Mutating a minibinder against an STY0301 family protein

The starting design is a 70-residue minibinder that lays its strand alongside a strand of the target, an STY0301 family protein from the Telluria group, and rests its third helix on the neighbouring surface.

Target sequence: MKAALLAIILASGAVQAEVIDCPAKNSGARLIGAGMFEGDGKQYELMGEPKMVRGGHDVRFGFSGGEVRWIACWYEPTTARWYRVSASARHCILKQRTVESRQVTASVQCK

Starting binder sequence: MRERRRVSFRFNREELLEIFQEANVKIDDEDSVRRHLRRYLLQGGVDEKDIDKLIRFYLARILIFLDLED

Predicted complex (target, then binder):
Amino acid sequence: MKAALLAIILASGAVQAEVIDCPAKNSGARLIGAGMFEGDGKQYELMGEPKMVRGGHDVRFGFSGGEVRWIACWYEPTTARWYRVSASARHCILKQRTVESRQVTASVQCK
Amino acid sequence: MRERRRVSFRFNREELLEIFQEANVKIDDEDSVRRHLRRYLLQGGVDEKDIDKLIRFYLARILIFLDLED
């Protein structure tokens, strides 16, 4: 009789960071930004806490559970690609940068 | 519970469209857009000392957002 059983209940809870990297192009259209949304119909854009950094910005989001949340990657002129956020996510950081020649990169990391 | 208020503000697309339509806000009239966004954020409980910075950040994003789905 050994207590090895207890070790298994916590190992599955290793830090679970989700990363969404917005593709640079969508059917030839150029990435222009990213944002976070809430609601089954994506009817709310979440206001995070922006921080201006060299070359772009970071936006921090914190939330309680129970809502459907999305990441939108926006492409010119007016289209979006949507990614569902894990229901267990409670914090996200959106990092957006403009690199040379007005190319935009964006990624969102949630945990 | 002492969730005292880190208010997570949310931009409601339909509400903003209605506000801009009722006030006849032209999206190329930046001063008018800023004034109505300021009021919207204040009424939503956004701290006044943060509002200018947030408008500067969110103005272009809101205009894209409103145009994106119409």

Binder residues Phe9, Phe11 and Arg13 form backbone hydrogen bonds with target Met47, Glu45 and Gln43, respectively. Several binder side chains gather around target Met47, while the third helix reaches from target Pro50 to Trp74 and Phe37. Every structure here is predicted, and every binding outcome is computed from those models rather than measured. Each mutant is made from, and compared with, the best design so far, called the template.

1. Problem: In E3Y+L68Y, binder Glu3 has no stable target contact, and Leu68, also in a loop, only grazes target Trp74 and Thr78. Is the mutant predicted to hold onto the target as well as before? Solution: Yes, and even better, so it becomes the template. Tyr68 lies against target Trp74, Ala80 and Trp82 and hydrogen-bonds to Trp82, while Tyr3 finds no lasting partner. An aromatic ring with a polar tip plausibly suits this tryptophan-rich patch, though neither mutation is tested alone.

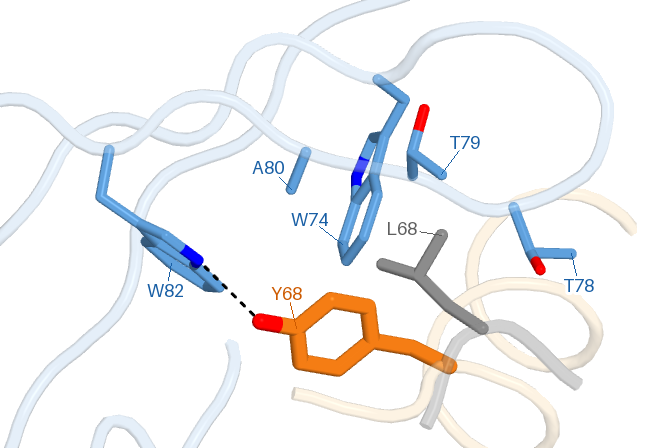
L68Y near target Trp74, Ala80 and Trp82, with the old side chain gray, the new one orange and target residues blue. Dashes in these pictures mark polar contacts in a single prediction; only those that persist from model to model count as bonds in the text.

2. Problem: Binder Arg10, on the strand, forms a salt bridge with target Glu38 and touches Tyr44 and Leu46. Binder Tyr58, on the third helix, touches target Met47 and hydrogen-bonds to the Gly48 backbone. Is R10H+Y58F favourable or unfavourable for predicted binding? Solution: Strongly unfavourable, and the template stays. The mutant cannot be placed reliably on the target. Losing both a long cationic side chain and a hydroxyl may remove important polar anchors.

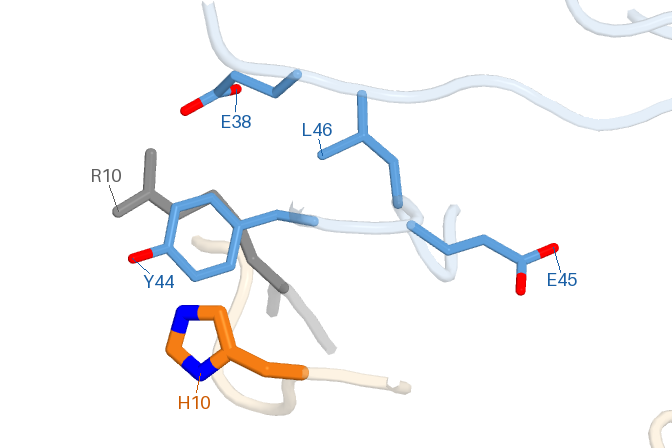
R10H with target Glu38, Tyr44 and Leu46.

3. Problem: Binder Arg4 sits in a loop without a consistent target partner. Does predicted binding get worse or better with R4Q? Solution: Much worse, most likely, so Arg4 stays. Gln4 has no partner either. Elsewhere, the binder gains a backbone bond to target Gly62 and a salt bridge to Glu45, but loses some packing against target Met47, Trp74 and Tyr44. Contacts at the mutated position do not explain the result.

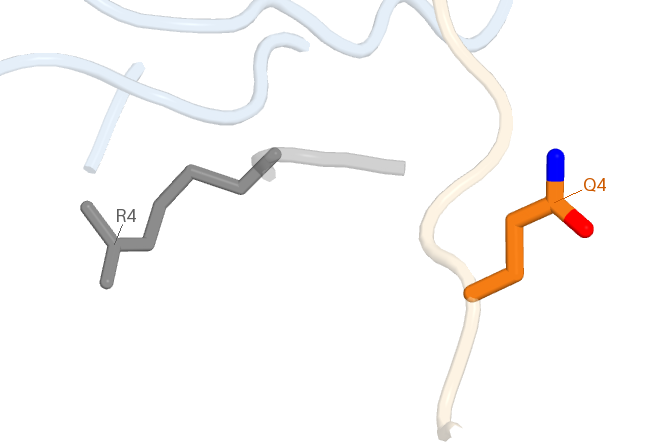
R4Q, with the old binder laid onto the new pose and no target residue close enough to draw.

4. Problem: On the third helix, binder Phe57 covers target Pro50, Met52, His57 and Val59, while binder Phe65 meets target Phe37, Tyr44 and Glu45. Is F57L+F65L expected to hold on as well as the template? Solution: No, its predicted hold is far weaker, and it is dropped. The binder shifts, with Leu57 retaining only target His57 and Leu65 just brushing target Glu45. Leucine probably offers too little surface to replace a ring at one or both sites.

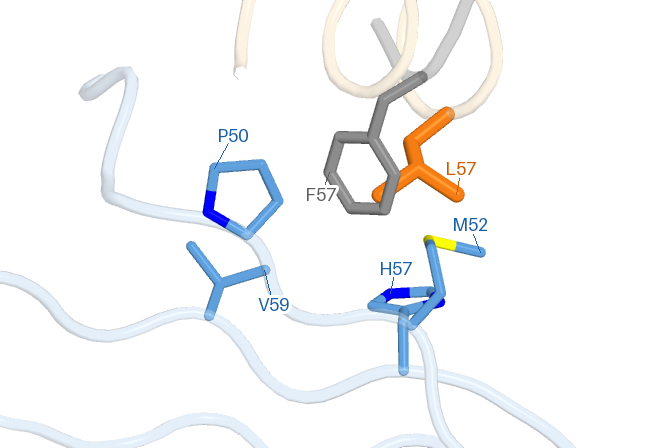
F57L with target Pro50, Met52, His57 and Val59.

5. Problem: Binder Phe11, on the strand, pairs its backbone with target Glu45 and leans on both Glu45 and Met47. Is F11I favourable or unfavourable for modelled binding? Solution: Favourable, and this mutant becomes the template. Ile11 keeps the backbone bond and the Met47 contact. Nearby, binder Arg6 gains a salt bridge to target Glu49, Val7 reaches target Ser64, and Ser8 pairs with the target's Gly62 backbone. Isoleucine's preference for strands may help seat this whole stretch.

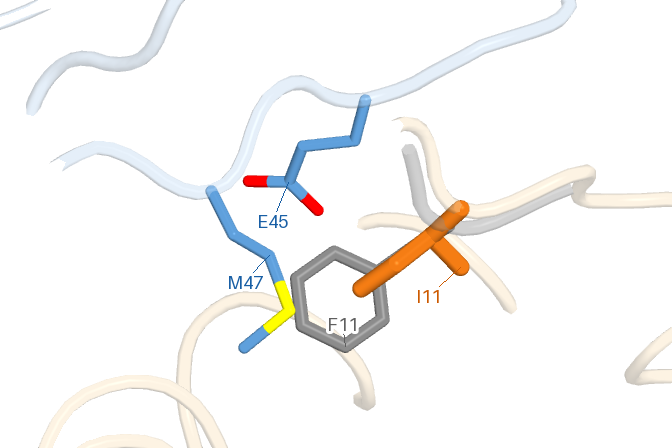
F11I with target Glu45 and Met47.

6. Problem: Binder Lys53, on the third helix, scarcely reaches target Pro50. Can you tell whether predicted binding gets worse or better with K53M? Solution: Most likely neither, and the template is kept. Met53 sits more fully against Pro50, but the binder loses Arg6's salt bridge and a hydrogen bond from Tyr58 to the target's Leu46 backbone. The added nonpolar contact may be too small to matter, or offset by those losses.

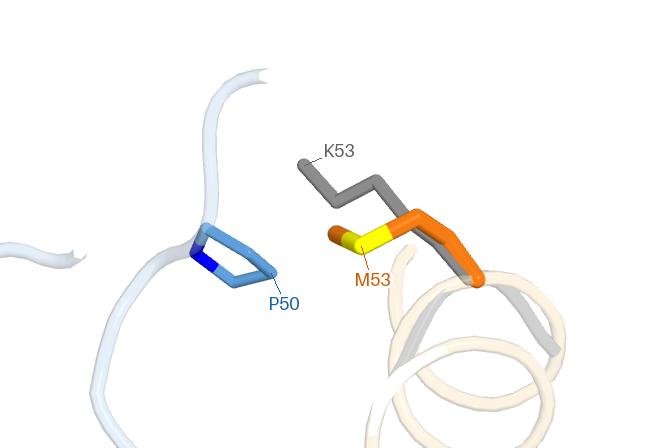
K53M beside target Pro50.

7. Problem: Binder Ser8, just before the strand, hydrogen-bonds to target Gly62 through both backbone and side chain. Binder Arg10 engages target Glu38, Tyr44 and Leu46. Does S8E+R10K still hold on as well in the model? Solution: No, it is predicted to hold far less well and is set aside. Lys10 keeps those three partners, but Glu8 loses the Gly62 bonds and only skims target Leu46 and Arg69. The lost pairing could be responsible, although lysine may also be a poor substitute for arginine.

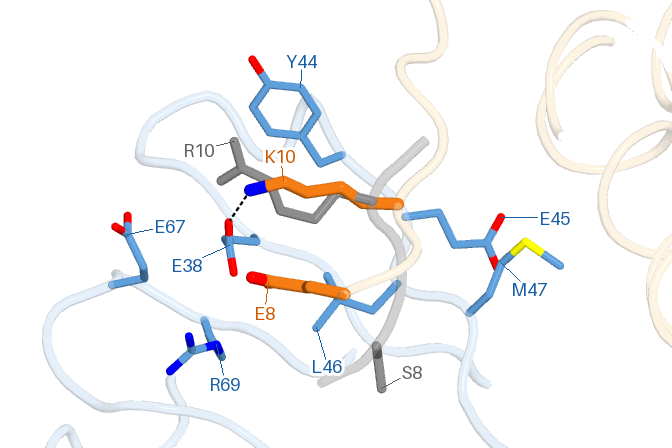
S8E+R10K with target Glu38, Tyr44, Leu46 and Arg69.

8. Problem: Binder Ile11 bonds to the backbone of target Glu45 and rests against Met47. Is I11E favourable or unfavourable for computed binding? Solution: Very unfavourable, so Ile11 remains. No dependable bound arrangement emerges. Both phenylalanine and isoleucine are accommodated here, which suggests that a negative charge fits badly between the target's nonpolar Met47 and acidic Glu45.

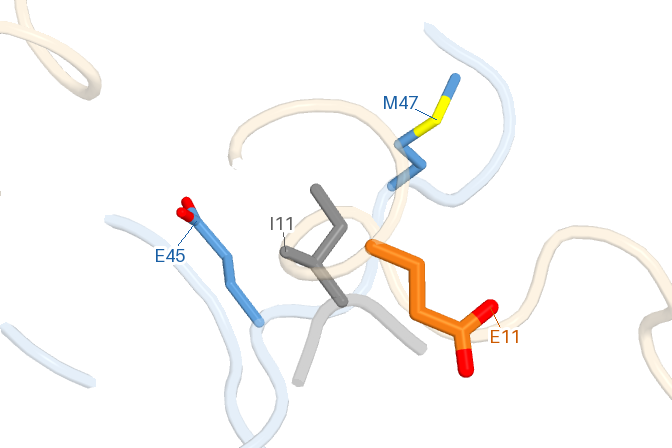
I11E with target Glu45 and Met47.

9. Problem: S8A removes the hydroxyl that gives binder Ser8 its side-chain bond to target Gly62. Does predicted binding get worse or better? Solution: Most likely neither, and the template is unchanged. Ala8 preserves the backbone pairing with Gly62, although the binder's links from Arg6 to target Glu49 and from Tyr58 to target Leu46 disappear. The hydroxyl seems dispensable when a small residue keeps the backbone in place.

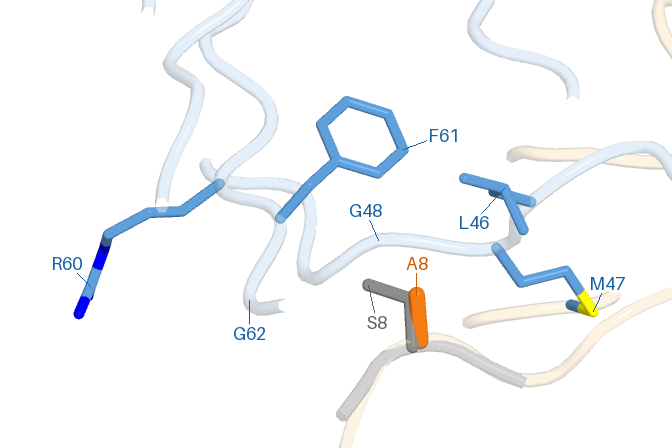
S8A with target Arg60, Phe61 and Gly62.

10. Problem: Binder Arg5, in a loop, rests on target His91. Is the R5Y mutant predicted to hold on as well as before? Solution: Yes, about as well, and it is not carried forward. Tyr5 hydrogen-bonds to target Arg60 and spreads across Arg60, Phe61, His91 and Ile93, while binder Tyr58 loses its bond to target Leu46. Extra contacts from this loop apparently add little.

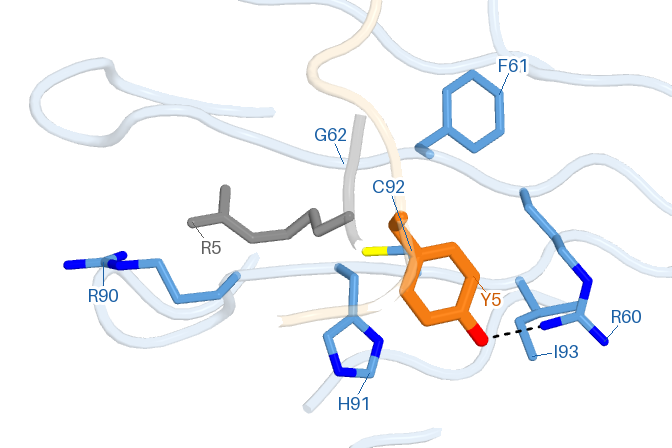
R5Y with target Arg60, Phe61, His91 and Ile93.

11. Problem: Binder Phe65, late in the third helix, lies against target Phe37 and Glu45. Is F65P favourable or unfavourable for predicted binding? Solution: Strongly unfavourable, so Phe65 stays. Pro65 touches target Thr78 instead. Binder Arg61 trades its bond to target His57 for one to the Ala34 backbone, and binder Arg13 gains a salt bridge to target Glu45. Proline removes the aromatic surface and, lacking a backbone amide hydrogen, probably distorts the helix too.

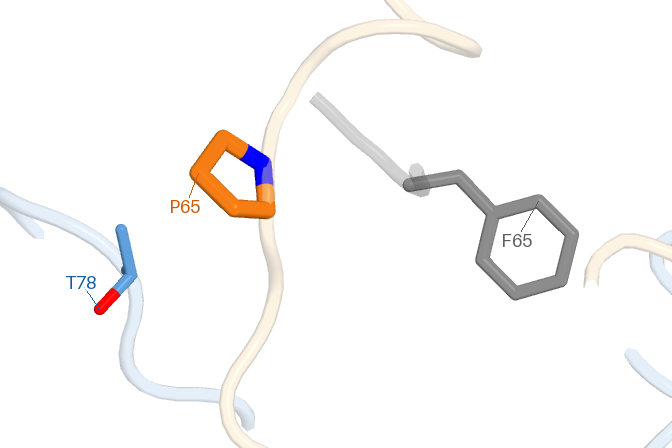
F65P near target Thr78, with the old binder laid onto the new pose.

12. Problem: Binder Tyr3 has no regular partner, whereas Tyr58 touches target Met47 and hydrogen-bonds to the backbones of Leu46 and Gly48. Can you tell whether modelled binding gets worse or better with Y3F+Y58F? Solution: Worse, most likely, and both tyrosines are retained. Phe3 remains unengaged. Phe58 contacts target Met47 and Pro50 but makes neither hydrogen bond. The missing hydroxyl at position 58 is a reasonable suspect, though the paired mutation leaves this unproven.

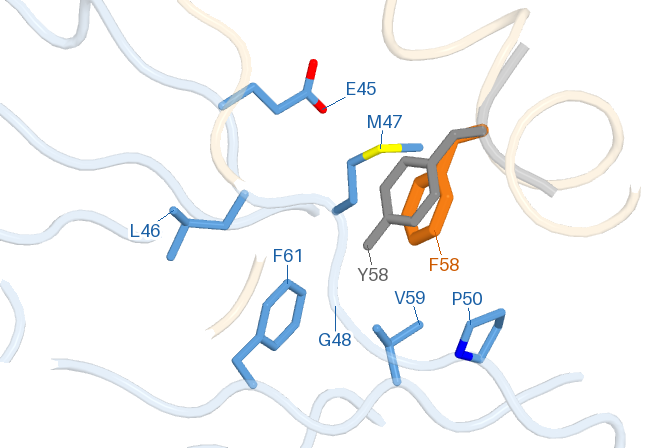
Y58F with target Leu46, Met47, Gly48 and Pro50.

13. Problem: Y3Q+Y58N puts amides in place of the binder's unengaged Tyr3 and of Tyr58, which meets target Leu46, Met47 and Gly48. Is the mutant expected to hold on as well as before? Solution: No, its predicted hold is weaker, and the template stands. Gln3 makes no lasting contact, and Asn58 touches Met47 without the backbone bonds. Binder Phe9 also loses target Met47. Asparagine may be too short to reach where tyrosine's hydroxyl does.

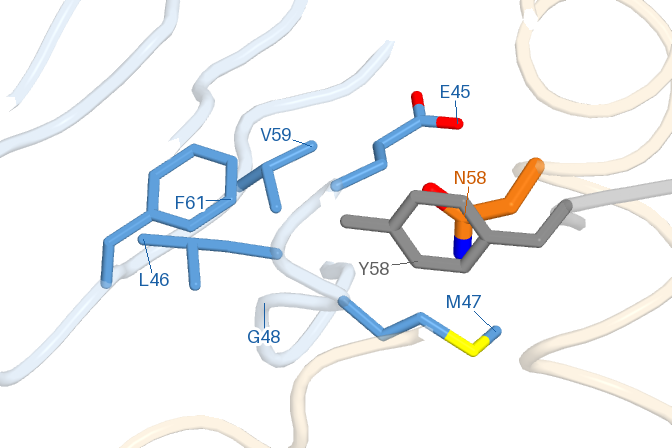
Y58N with target Leu46, Met47 and Gly48.

14. Problem: Binder Ile64, on the third helix, sits against target Trp74. Is I64R favourable or unfavourable for computed binding? Solution: Favourable, making this the new template. Arg64 still lies on Trp74, and binder Tyr68 adds a contact with target Thr78, although Val7's packing on target Ser64 and Tyr58's bond to target Leu46 fade. Arginine may suit the tryptophan because its flat, positive tip can interact with an aromatic face.

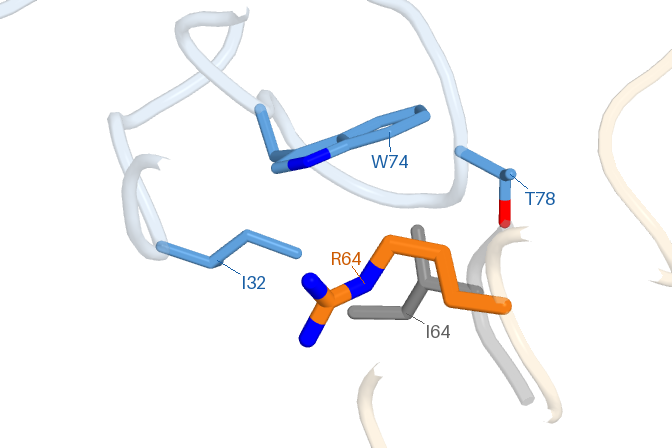
I64R with target Ile32, Trp74 and Thr78.

15. Problem: Binder Val7, in the loop before the strand, lightly brushes target Gly62, Phe63 and Ser64. Does predicted binding get worse or better with V7G? Solution: Most likely neither, so the template keeps valine. Gly7 grazes the same residues, and binder Arg6 loses its salt bridge to target Glu49. Neither that bridge nor the valine side chain appears essential.

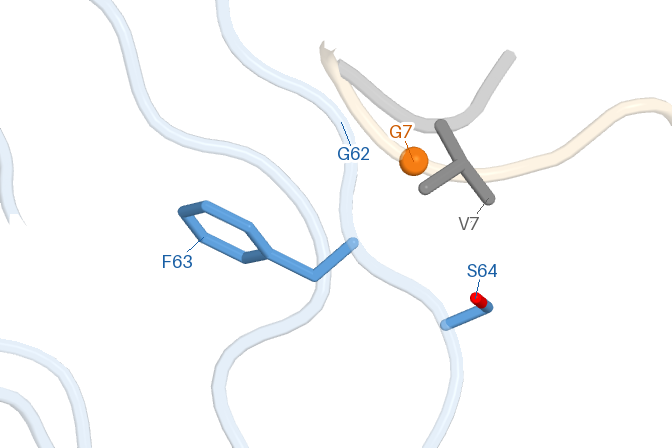
V7G with target Gly62, Phe63 and Ser64.

16. Problem: Binder Arg10 now forms salt bridges with target Glu38 and Glu67 and touches Tyr44 and Leu46. Binder Arg13, on the first helix, bonds to the backbone of target Gln43. Does R10K+R13L hold on as well in the model? Solution: No, it is predicted to hold far less well and is discarded. Lys10 retains only target Glu38 and Tyr44. Leu13 keeps the backbone bond and adds packing against target Phe37, Gln43 and Glu45, while binder Phe65 loses target Gln43 and Tyr44. Lysine may bridge the acids less effectively, or Leu13 may crowd Phe65.

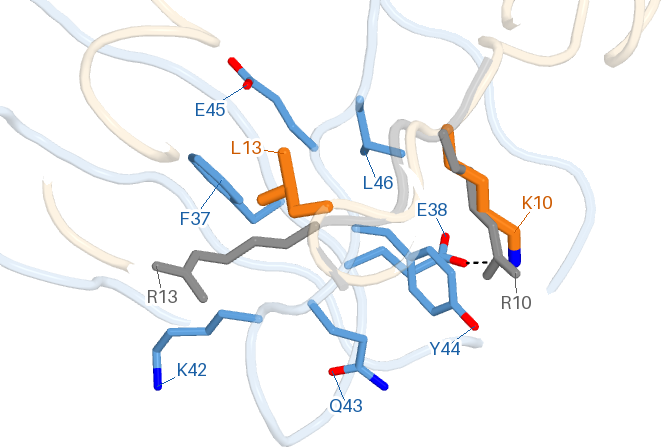
R10K+R13L with target Phe37, Glu38, Gln43, Tyr44 and Glu45.

17. Problem: Binder Phe57 occupies the patch formed by target Pro50, Met52, His57 and Val59. Is F57W favourable or unfavourable for predicted binding? Solution: Very unfavourable, and the template stays. Trp57 keeps these contacts except Val59. Farther along, binder Arg61 loses its bond to target His57, and binder Tyr68 loses its packing on target Ala80 and its bond to Trp82. The larger ring may nudge the helix enough to disturb distant contacts.

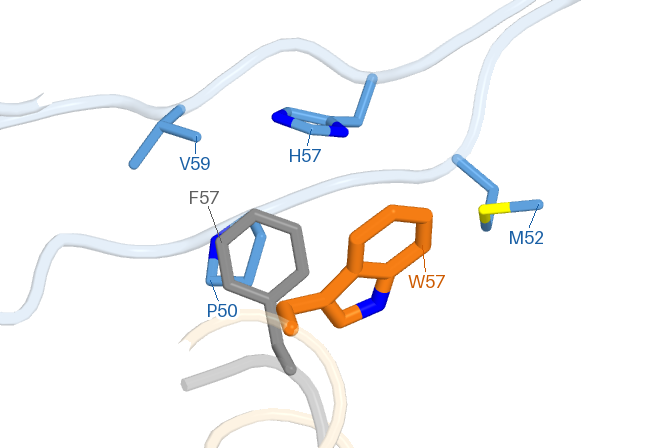
F57W with target Pro50, Met52, His57 and Val59.

The best design overall carries E3Y+F11I+I64R+L68Y. It is predicted to bind far better than the starting design, and its interface is modelled with confidence.

Final binder sequence: MRYRRRVSFRINREELLEIFQEANVKIDDEDSVRRHLRRYLLQGGVDEKDIDKLIRFYLARILRFLDYED

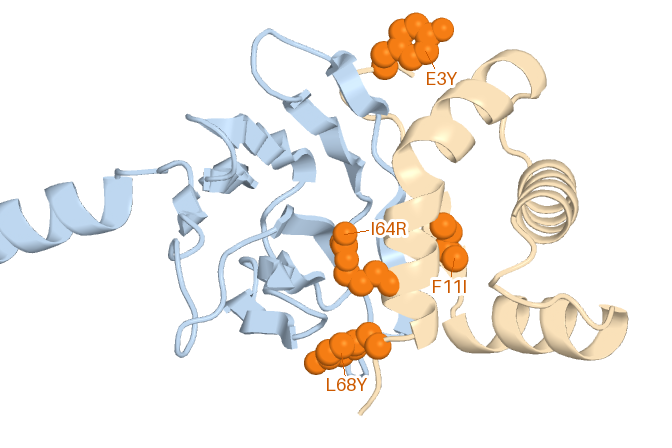
The final complex, with the target pale blue, the binder pale orange and side chains that differ from the start as orange spheres.

The predictions favour a binder whose backbone pairs with target Gly62, Met47, Glu45 and Gln43 through positions 8, 9, 11 and 13. Along this stretch, they favour a small residue at 8, arginine at 10 facing target Glu38 and Glu67, and a nonpolar residue at 11 beside target Met47, with isoleucine ahead of phenylalanine. On and beyond the third helix, they favour phenylalanine at 57 and 65, tyrosine at 58 to reach the target backbone, and Arg64 and Tyr68 against the target's tryptophan patch. The evidence for binder positions 10, 58 and 68 comes only from paired mutations.

The predictions argue against glutamate at binder position 11 and possibly 8, tryptophan at 57, proline at 65, and shrinking both helical phenylalanines to leucine. They also disfavour glutamine in place of Arg4, for unclear reasons. Binder positions 5, 7 and 53 tolerate the mutations tried, so the predicted priority is to preserve the backbone pairing and the fit of the helix's aromatic side chains.